# Reading mutations in a minibinder against a DUF4314 protein

The target is a DUF4314 domain-containing protein from Bacillota.

Target sequence: MNNFPSKDTVERIRKQYPTGTRVELVHMNDPYSKLRPGDQGTVDFVDDTGTIFCSWDIGSSLGVVYGEDAVRKL

Starting minibinder sequence: SREEAVALIRGLRFEVAGKTFSLSEENAERILLIFEWALKEGKSKATIILFIRRKVLSQHRKISDEELGSLAREILEILLANQ

Co-folded model of the target and the binder:
Amino acid sequence: MNNFPSKDTVERIRKQYPTGTRVELVHMNDPYSKLRPGDQGTVDFVDDTGTIFCSWDIGSSLGVVYGEDAVRKL
Amino acid sequence: SREEAVALIRGLRFEVAGKTFSLSEENAERILLIFEWALKEGKSKATIILFIRRKVLSQHRKISDEELGSLAREILEILLANQ
Repeated sequence: MNNFPSKDTVERIRKQYPTGTRVELVHMNDPYSKLRPGDQGTVDFVDDTGTIFCSWDIGSSLGVVYGEDAVRKL
Repeated sequence: SREEAVALIRGLRFEVAGKTFSLSEENAERILLIFEWALKEGKSKATIILFIRRKVLSQHRKISDEELGSLAREILEILLANQ
């Protein structure tokens, strides 16, 4: 219950991943998603829990959860 | 039961941009599957909340953070009570 990233951490993520940033998926903890490592997307926004929401080129809009999933900037 | 959990989740109502919505059967079933998988993987309740939140937000991008948080907590309570 108390493992959400801090407000300071969320703001750092927002600064690192502004809208329009191109990213590549490293890992997604969702076995029911069609996303795979190497898929590319564009950052839409970062929410108040630090989740990075992307428009993935393959058509998904699934977010990248801090501490569970990973992306890298392109 | 799983069907009872899905039905309870679909009974929830939430606001998006001044309009009232409920989750589709497909989305409720997917959230149940994600919950079951996450429990098997030993994910925390906080992490499960984040997985629920991102599934809802992916379908309802304009949902307020307050409404989304309330909805995700209600969904988790239903899932925990029906496992």

All structures and outcomes here are computed predictions, untested by experiment.

## 1. Threonine 47 to valine

Changing threonine 47 to valine, in the binder's third helix, makes no real difference in silico. Thr47 rests against target Glu68 and hydrogen-bonds to it. Valine, similar in shape but lacking the hydroxyl, keeps only the packing, so the bond appears dispensable. The starting sequence remains the working design.

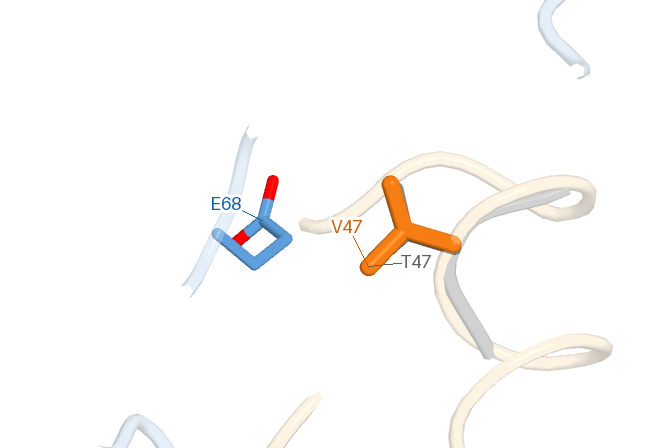
Binder threonine 47 (gray) to valine (orange), beside target Glu68 (blue). In every panel, a dashed line is a polar contact in that particular model; the discussion ignores those that don't recur across predictions.

## 2. Isoleucine 34 to valine, phenylalanine 51 to threonine

The mutant combining isoleucine 34 to valine in helix 2 with phenylalanine 51 to threonine in helix 3 underperforms in silico and is dropped. Ile34 lies against target Tyr32, which valine only grazes. Phe51 covers target Val65 and Glu68, whereas threonine finds no lasting partner. Lost packing is the likely cost, though the two mutations cannot be judged separately.

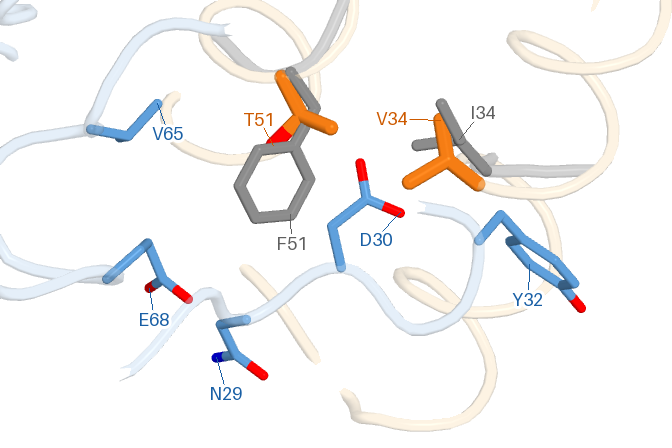
Binder isoleucine 34 to valine and phenylalanine 51 to threonine, with target Asp30, Tyr32, Val65 and Glu68.

## 3. Alanine 46 to isoleucine

Alanine 46 to isoleucine, in helix 3, is strongly favored by the calculation. Alanine's lone methyl group touches target Met1 and Phe4. Isoleucine keeps both and also reaches Asn2 and Asn3, spanning the start of the target chain. The larger nonpolar side chain probably buries surface that alanine leaves exposed. This mutant becomes the working design.

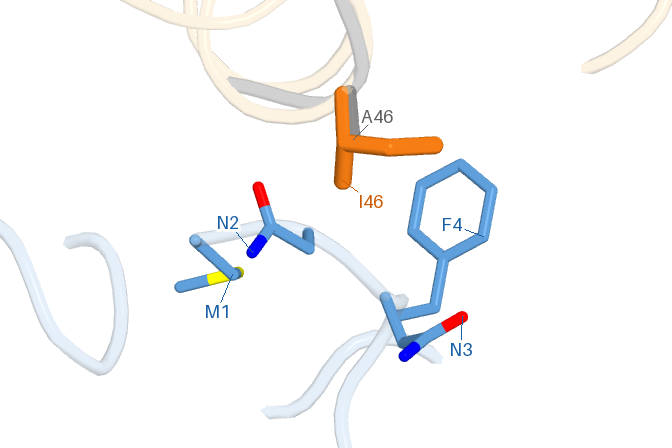
Binder alanine 46 to isoleucine, with target Met1, Asn2, Asn3 and Phe4.

## 4. Tryptophan 37 to tyrosine, lysine 45 to asparagine, threonine 47 to valine

Tryptophan 37 to tyrosine in helix 2, with lysine 45 to asparagine and threonine 47 to valine in helix 3, comes out level with the working design and is not kept. Like tryptophan, tyrosine lays its ring against target Asn29 and Pro31, and it adds a hydrogen bond to Asn29. Val47 gives up the bond to target Glu68 but touches Met1. In this background, neither residue at binder position 45 steadily engages the target.

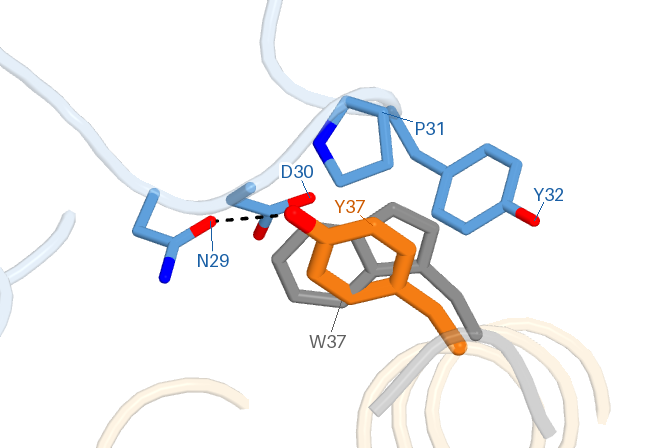
Binder tryptophan 37 to tyrosine, with target Asn29, Asp30, Pro31 and Tyr32.

## 5. Tryptophan 37 to tyrosine

Alone, tryptophan 37 to tyrosine is also neutral in silico, so the working design stands. The hydrogen bond to target Asn29 appears again, and binder Ile34 and Lys55 pick up target Asp30, while binder Arg30 and Ile34 lose their packing against target Tyr32. This looks like an even exchange along one target loop: a new hydrogen bond need not be a net gain.

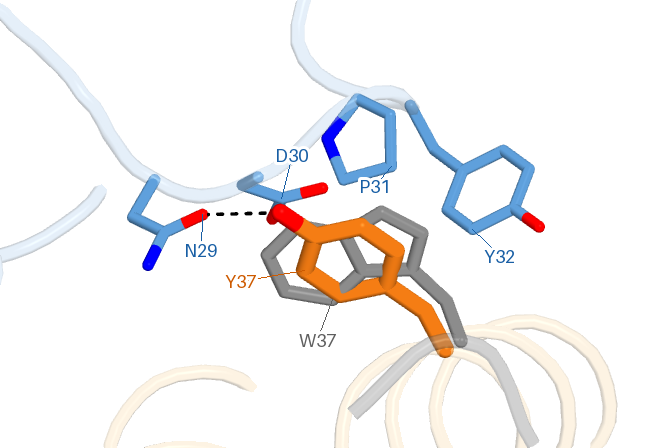
Binder tryptophan 37 to tyrosine, beside the target stretch from Asn29 to Tyr32.

## 6. Leucine 33 to phenylalanine

Leucine 33 to phenylalanine, in helix 2, is disfavored by the calculation and set aside. The ring keeps leucine's contact with target Tyr32 and adds Pro31, and binder Arg54 gains a salt bridge to target Asp30. However, the backbone of binder Ser58 loses its hydrogen bond to target Ser61. The extra bulk may shift how the binder sits, at a cost elsewhere in the interface.

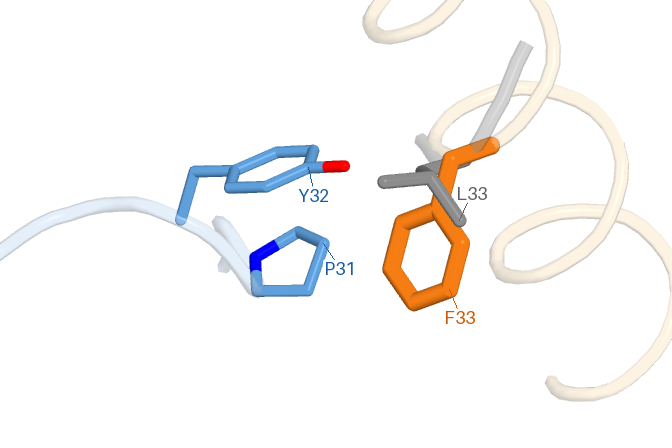
Binder leucine 33 to phenylalanine, with target Pro31 and Tyr32.

## 7. Tryptophan 37 to tyrosine, threonine 47 to valine, aspartate 65 to serine

This mutant joins tryptophan 37 to tyrosine and threonine 47 to valine with aspartate 65 to serine, in helix 4, and it outperforms the working design in silico. Asp65 holds a negative charge close to another, target Asp48. Serine replaces that repulsive pairing with a hydrogen bond. The other two mutations make much the same contacts as in their earlier, neutral appearances, which points to Ser65 as the likely source of the gain. All three are carried forward.

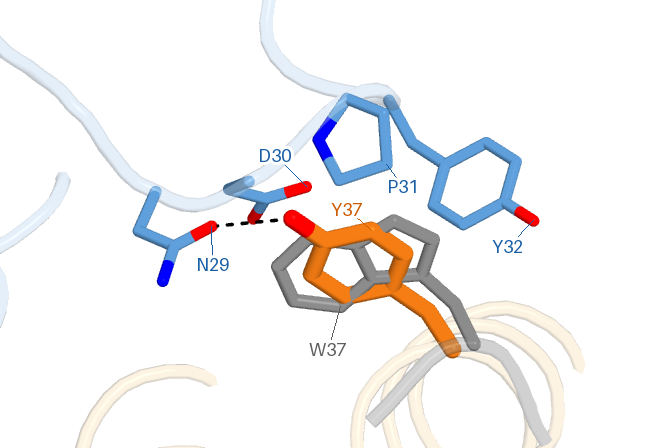
Binder tryptophan 37 to tyrosine, near target Asn29, Asp30, Pro31 and Tyr32.

## 8. Arginine 30 to lysine

Arginine 30 to lysine, in helix 2, leaves the prediction essentially unchanged. In the working design this arginine only brushes target Tyr32, and lysine keeps the charge without holding any contact. There seems to be little at stake, and the arginine stays.

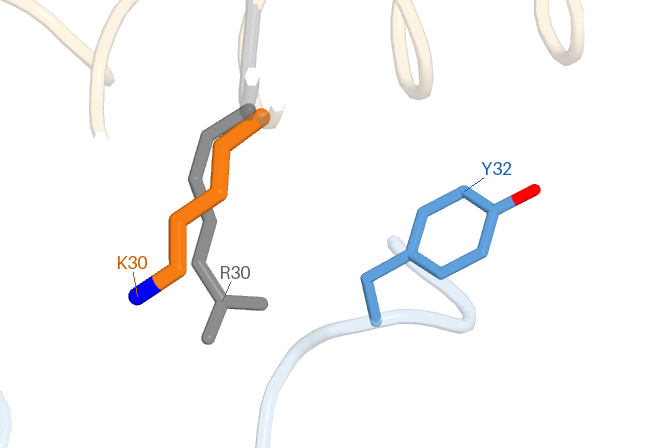
Binder arginine 30 to lysine, with target Tyr32.

## 9. Isoleucine 49 to glutamine, lysine 55 to asparagine, serine 65 to glutamine

Isoleucine 49 to glutamine and lysine 55 to asparagine in helix 3, together with serine 65 to glutamine, are neither favored nor disfavored, and none is adopted. Gln49 still meets target Phe4. Gln65 hydrogen-bonds to the backbone of target Asp48, consistent with an uncharged polar residue suiting that spot. Salt bridges from binder Lys55 to target Asp30 and from binder Arg53 to target Asp47 disappear, suggesting that neither is essential, although renewed packing against target Tyr32 may compensate.

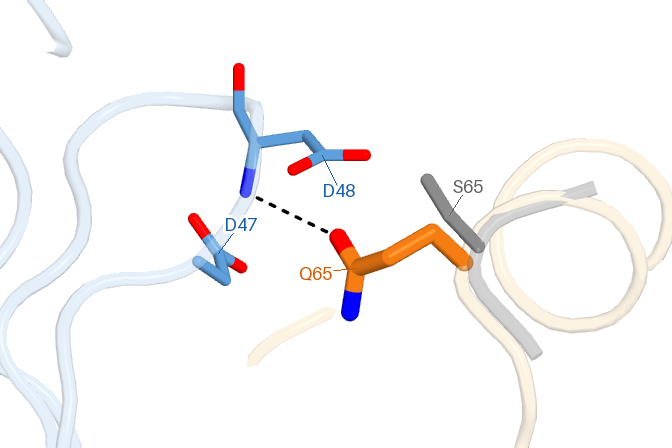
Binder serine 65 to glutamine, with target Asp47 and Asp48.

## 10. Serine 44 to isoleucine, leucine 57 to glutamine

With serine 44 to isoleucine in the loop before helix 3, and leucine 57 to glutamine within that helix, the mutant underperforms badly in silico and is discarded. Ser44 hydrogen-bonds to the backbone of target Met1, which isoleucine's side chain cannot do. Gln57 still touches target Phe53 but brings a polar amide to a nonpolar contact. Packing against target Phe4, Phe45 and Glu68 also thins. Either mutation could be responsible.

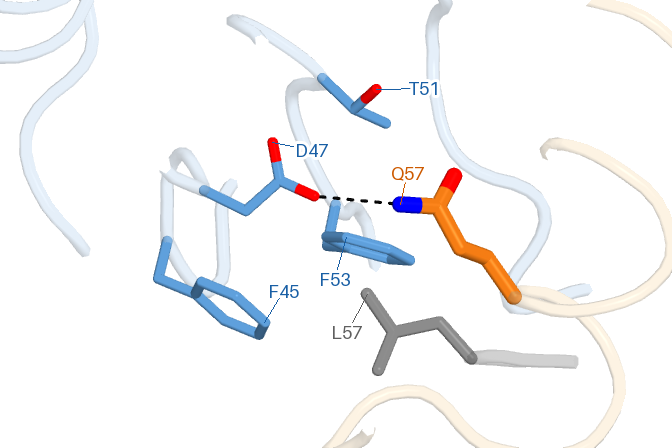
Binder leucine 57 to glutamine, with target Phe45, Asp47, Thr51 and Phe53.

## 11. Serine 44 to phenylalanine

Serine 44 to phenylalanine is heavily disfavored by the calculation, and the serine is retained. The mutant cannot be placed reliably on the target, so its contacts are unknown. Since both bulky replacements occur in poor mutants, this loop position may need a small polar residue, whether to bond with the backbone of target Met1 or to support the start of the binder's own helix.

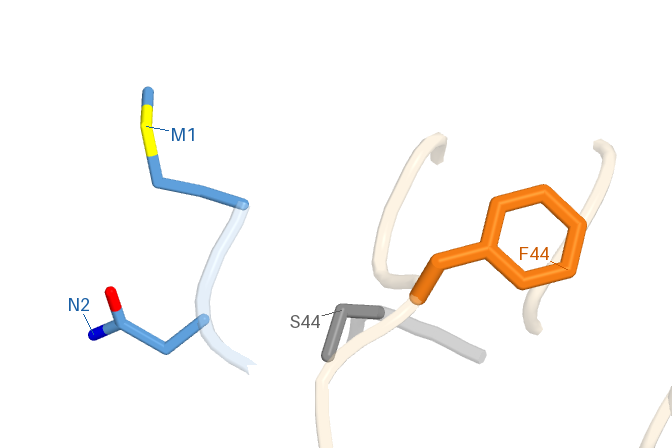
Binder serine 44 to phenylalanine, with target Met1 and Asn2.

## 12. Arginine 53 to tyrosine, serine 58 to tyrosine

Two helix 3 mutations, arginine 53 to tyrosine and serine 58 to tyrosine, together underperform by a wide margin in silico and are not kept. Tyr53 offers target Asp47 a hydrogen bond in place of a salt bridge. Tyr58 reaches target Phe45 and Phe53, but the backbone bond to target Ser61 is gone. Meanwhile, binder Leu57 loses target Phe53, and binder Arg61 loses its salt bridge to target Asp44. The new rings may win their contacts by displacing their neighbors.

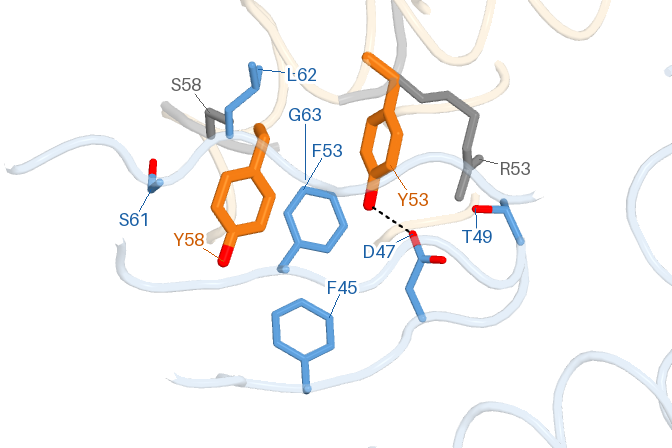
Binder arginine 53 to tyrosine and serine 58 to tyrosine, with target Phe45, Asp47, Phe53 and Ser61.

## 13. Valine 47 to tryptophan, arginine 53 to asparagine, lysine 55 to glutamate

The combination of valine 47 to tryptophan, arginine 53 to asparagine and lysine 55 to glutamate is strongly disfavored by the calculation. Trp47 hydrogen-bonds to target Glu68, but binder Lys43 loses both its packing and its salt bridge there. The short Asn53 gives up target Asp47 and Thr49, and Glu55 faces target Asp30 with a like charge. Each is a plausible cost, and the working design is unchanged.

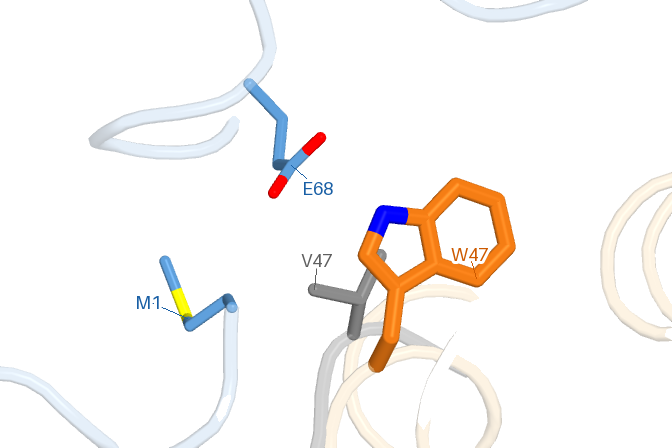
Binder valine 47 to tryptophan, with target Met1 and Glu68.

## 14. Glutamate 15 to arginine, lysine 55 to glutamate

Glutamate 15 to arginine, in the binder's first strand, paired with lysine 55 to glutamate, roughly ties with the working design and is not adopted. Position 15 has no stable target partner either way. Glu55 again puts a like charge near target Asp30, but binder Arg30 now forms a salt bridge to that aspartate, perhaps offsetting it. The charge reversal alone therefore seems unlikely to explain the previous mutant's large drop.

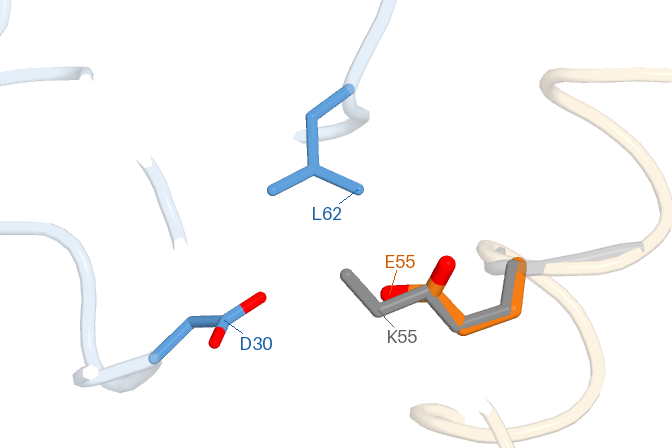
Binder lysine 55 to glutamate, with target Asp30 and Leu62.

## 15. Leucine 33 to tyrosine, isoleucine 46 to arginine, arginine 53 to asparagine

Carrying leucine 33 to tyrosine, isoleucine 46 to arginine and arginine 53 to asparagine, this mutant greatly underperforms in silico and is dropped. Of the target stretch that Ile46 covers, Arg46 keeps only Phe4, and binder Ser44 loses its bond to target Met1. Asn53 again finds no steady partner, while Tyr33 meets target Pro31 and Tyr32, as the disfavored phenylalanine does. A poorer fit at the target's N-terminus probably contributes, but all three mutations are suspects.

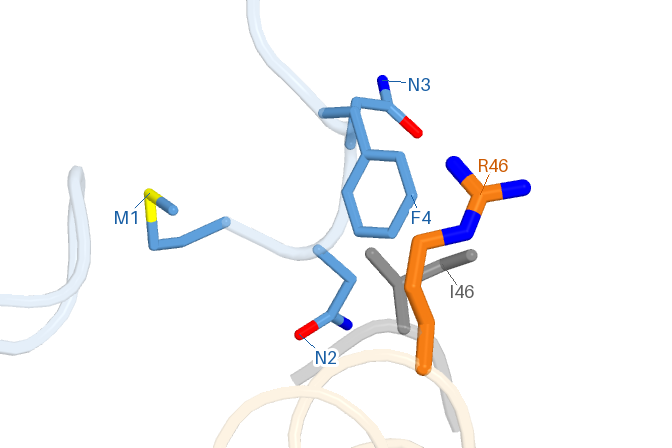
Binder isoleucine 46 to arginine, with target Met1 through Phe4.

## 16. Isoleucine 49 to alanine, leucine 57 to threonine

Isoleucine 49 to alanine with leucine 57 to threonine is favored by the calculation, and both enter the working design. Ala49 no longer reaches target Phe4; binder Arg53 settles against that ring instead, leaving its salt bridge with target Asp47. Thr57 touches both target Phe45 and Phe53, where leucine meets only the latter. Smaller side chains may let helix 3 seat more comfortably against these aromatics, though neither mutation can be credited alone.

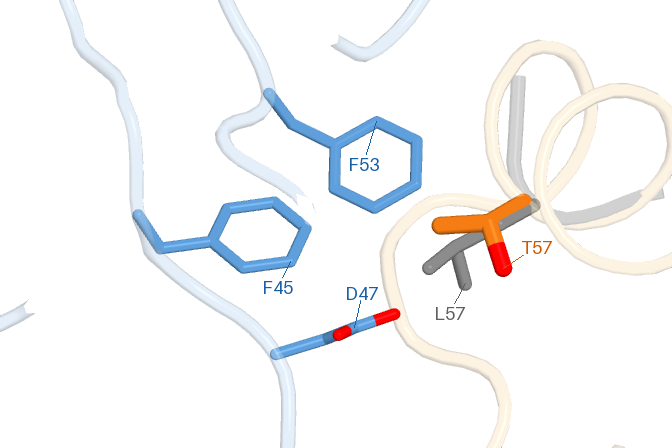
Binder leucine 57 to threonine, with target Phe45, Asp47 and Phe53.

## 17. Isoleucine 31 to leucine, lysine 40 to arginine

Isoleucine 31 to leucine and lysine 40 to arginine, both in helix 2, have no appreciable effect in silico and are left out. Position 31 makes no lasting target contact, and Arg40 only skims target Tyr32. Packing gained elsewhere against target Tyr32 and Leu62 may balance the lost salt bridge between binder Lys55 and target Asp30.

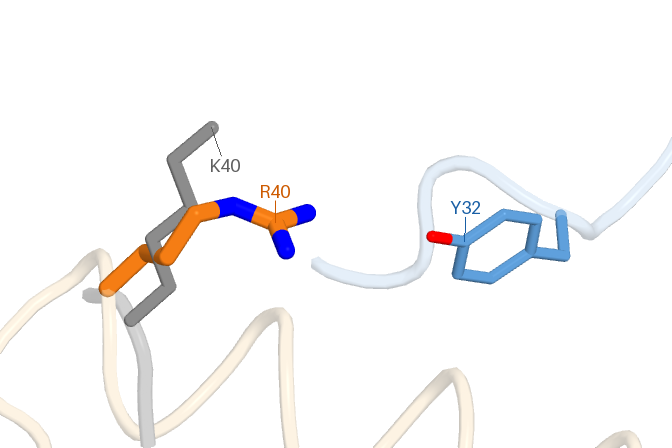
Binder lysine 40 to arginine, with target Tyr32.

## The final design

Mutant 16 is the best overall, far outperforming the start in silico with a confidently predicted interface. It carries tryptophan 37 to tyrosine, alanine 46 to isoleucine, threonine 47 to valine, isoleucine 49 to alanine, leucine 57 to threonine and aspartate 65 to serine.

Final sequence: SREEAVALIRGLRFEVAGKTFSLSEENAERILLIFEYALKEGKSKIVIALFIRRKVTSQHRKISSEELGSLAREILEILLANQ

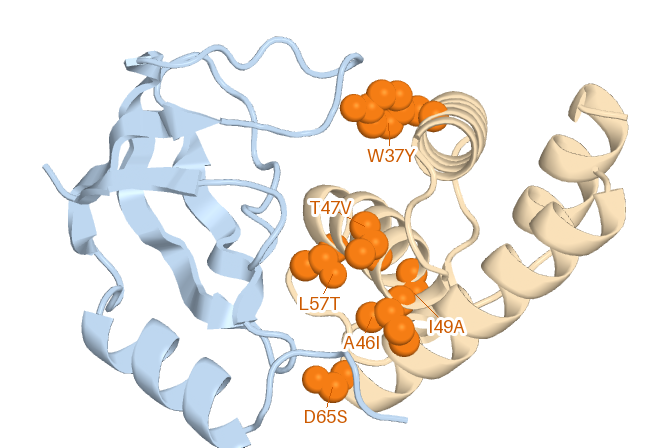
The final complex, with the target pale blue, the binder pale orange and side chains that differ from the start as orange spheres.

## What this target wants from a binder

The predictions favor an interface built on the binder's third helix. The clearest preference is for a sizable nonpolar side chain, isoleucine, at position 46 against the target's N-terminus. Nearby, binder Leu50 covers target Phe4, Thr49 and Val65, and binder Phe51 covers target Asn29, Val65 and Glu68. Compact residues at binder positions 49 and 57 are favored as a pair, and position 65 does better uncharged and polar opposite target Asp48.

Polar contacts surround this packing. Binder Arg54 bonds to the backbone of target Asn29 and Gly63 and pairs with Asp69, while binder Lys43 and Arg61 pair with target Glu68 and Asp44, respectively. These three binder residues are never mutated, so their value is inferred from contacts alone. There is latitude elsewhere on the binder: tryptophan or tyrosine serves at 37, and threonine or valine at 47.

The predictions argue for keeping binder Ser44 and Leu33 over aromatic replacements, and for avoiding a negative charge at 65. Less certainly, because these mutations come only in combinations, they discourage arginine at 46, glutamine at 57, large rings at 47 or 58, shrinking Ile34 and Phe51, and replacing Arg53. Added bulk is favored where it appears to cover open target surface, and disfavored where it seems to push neighboring residues off their partners.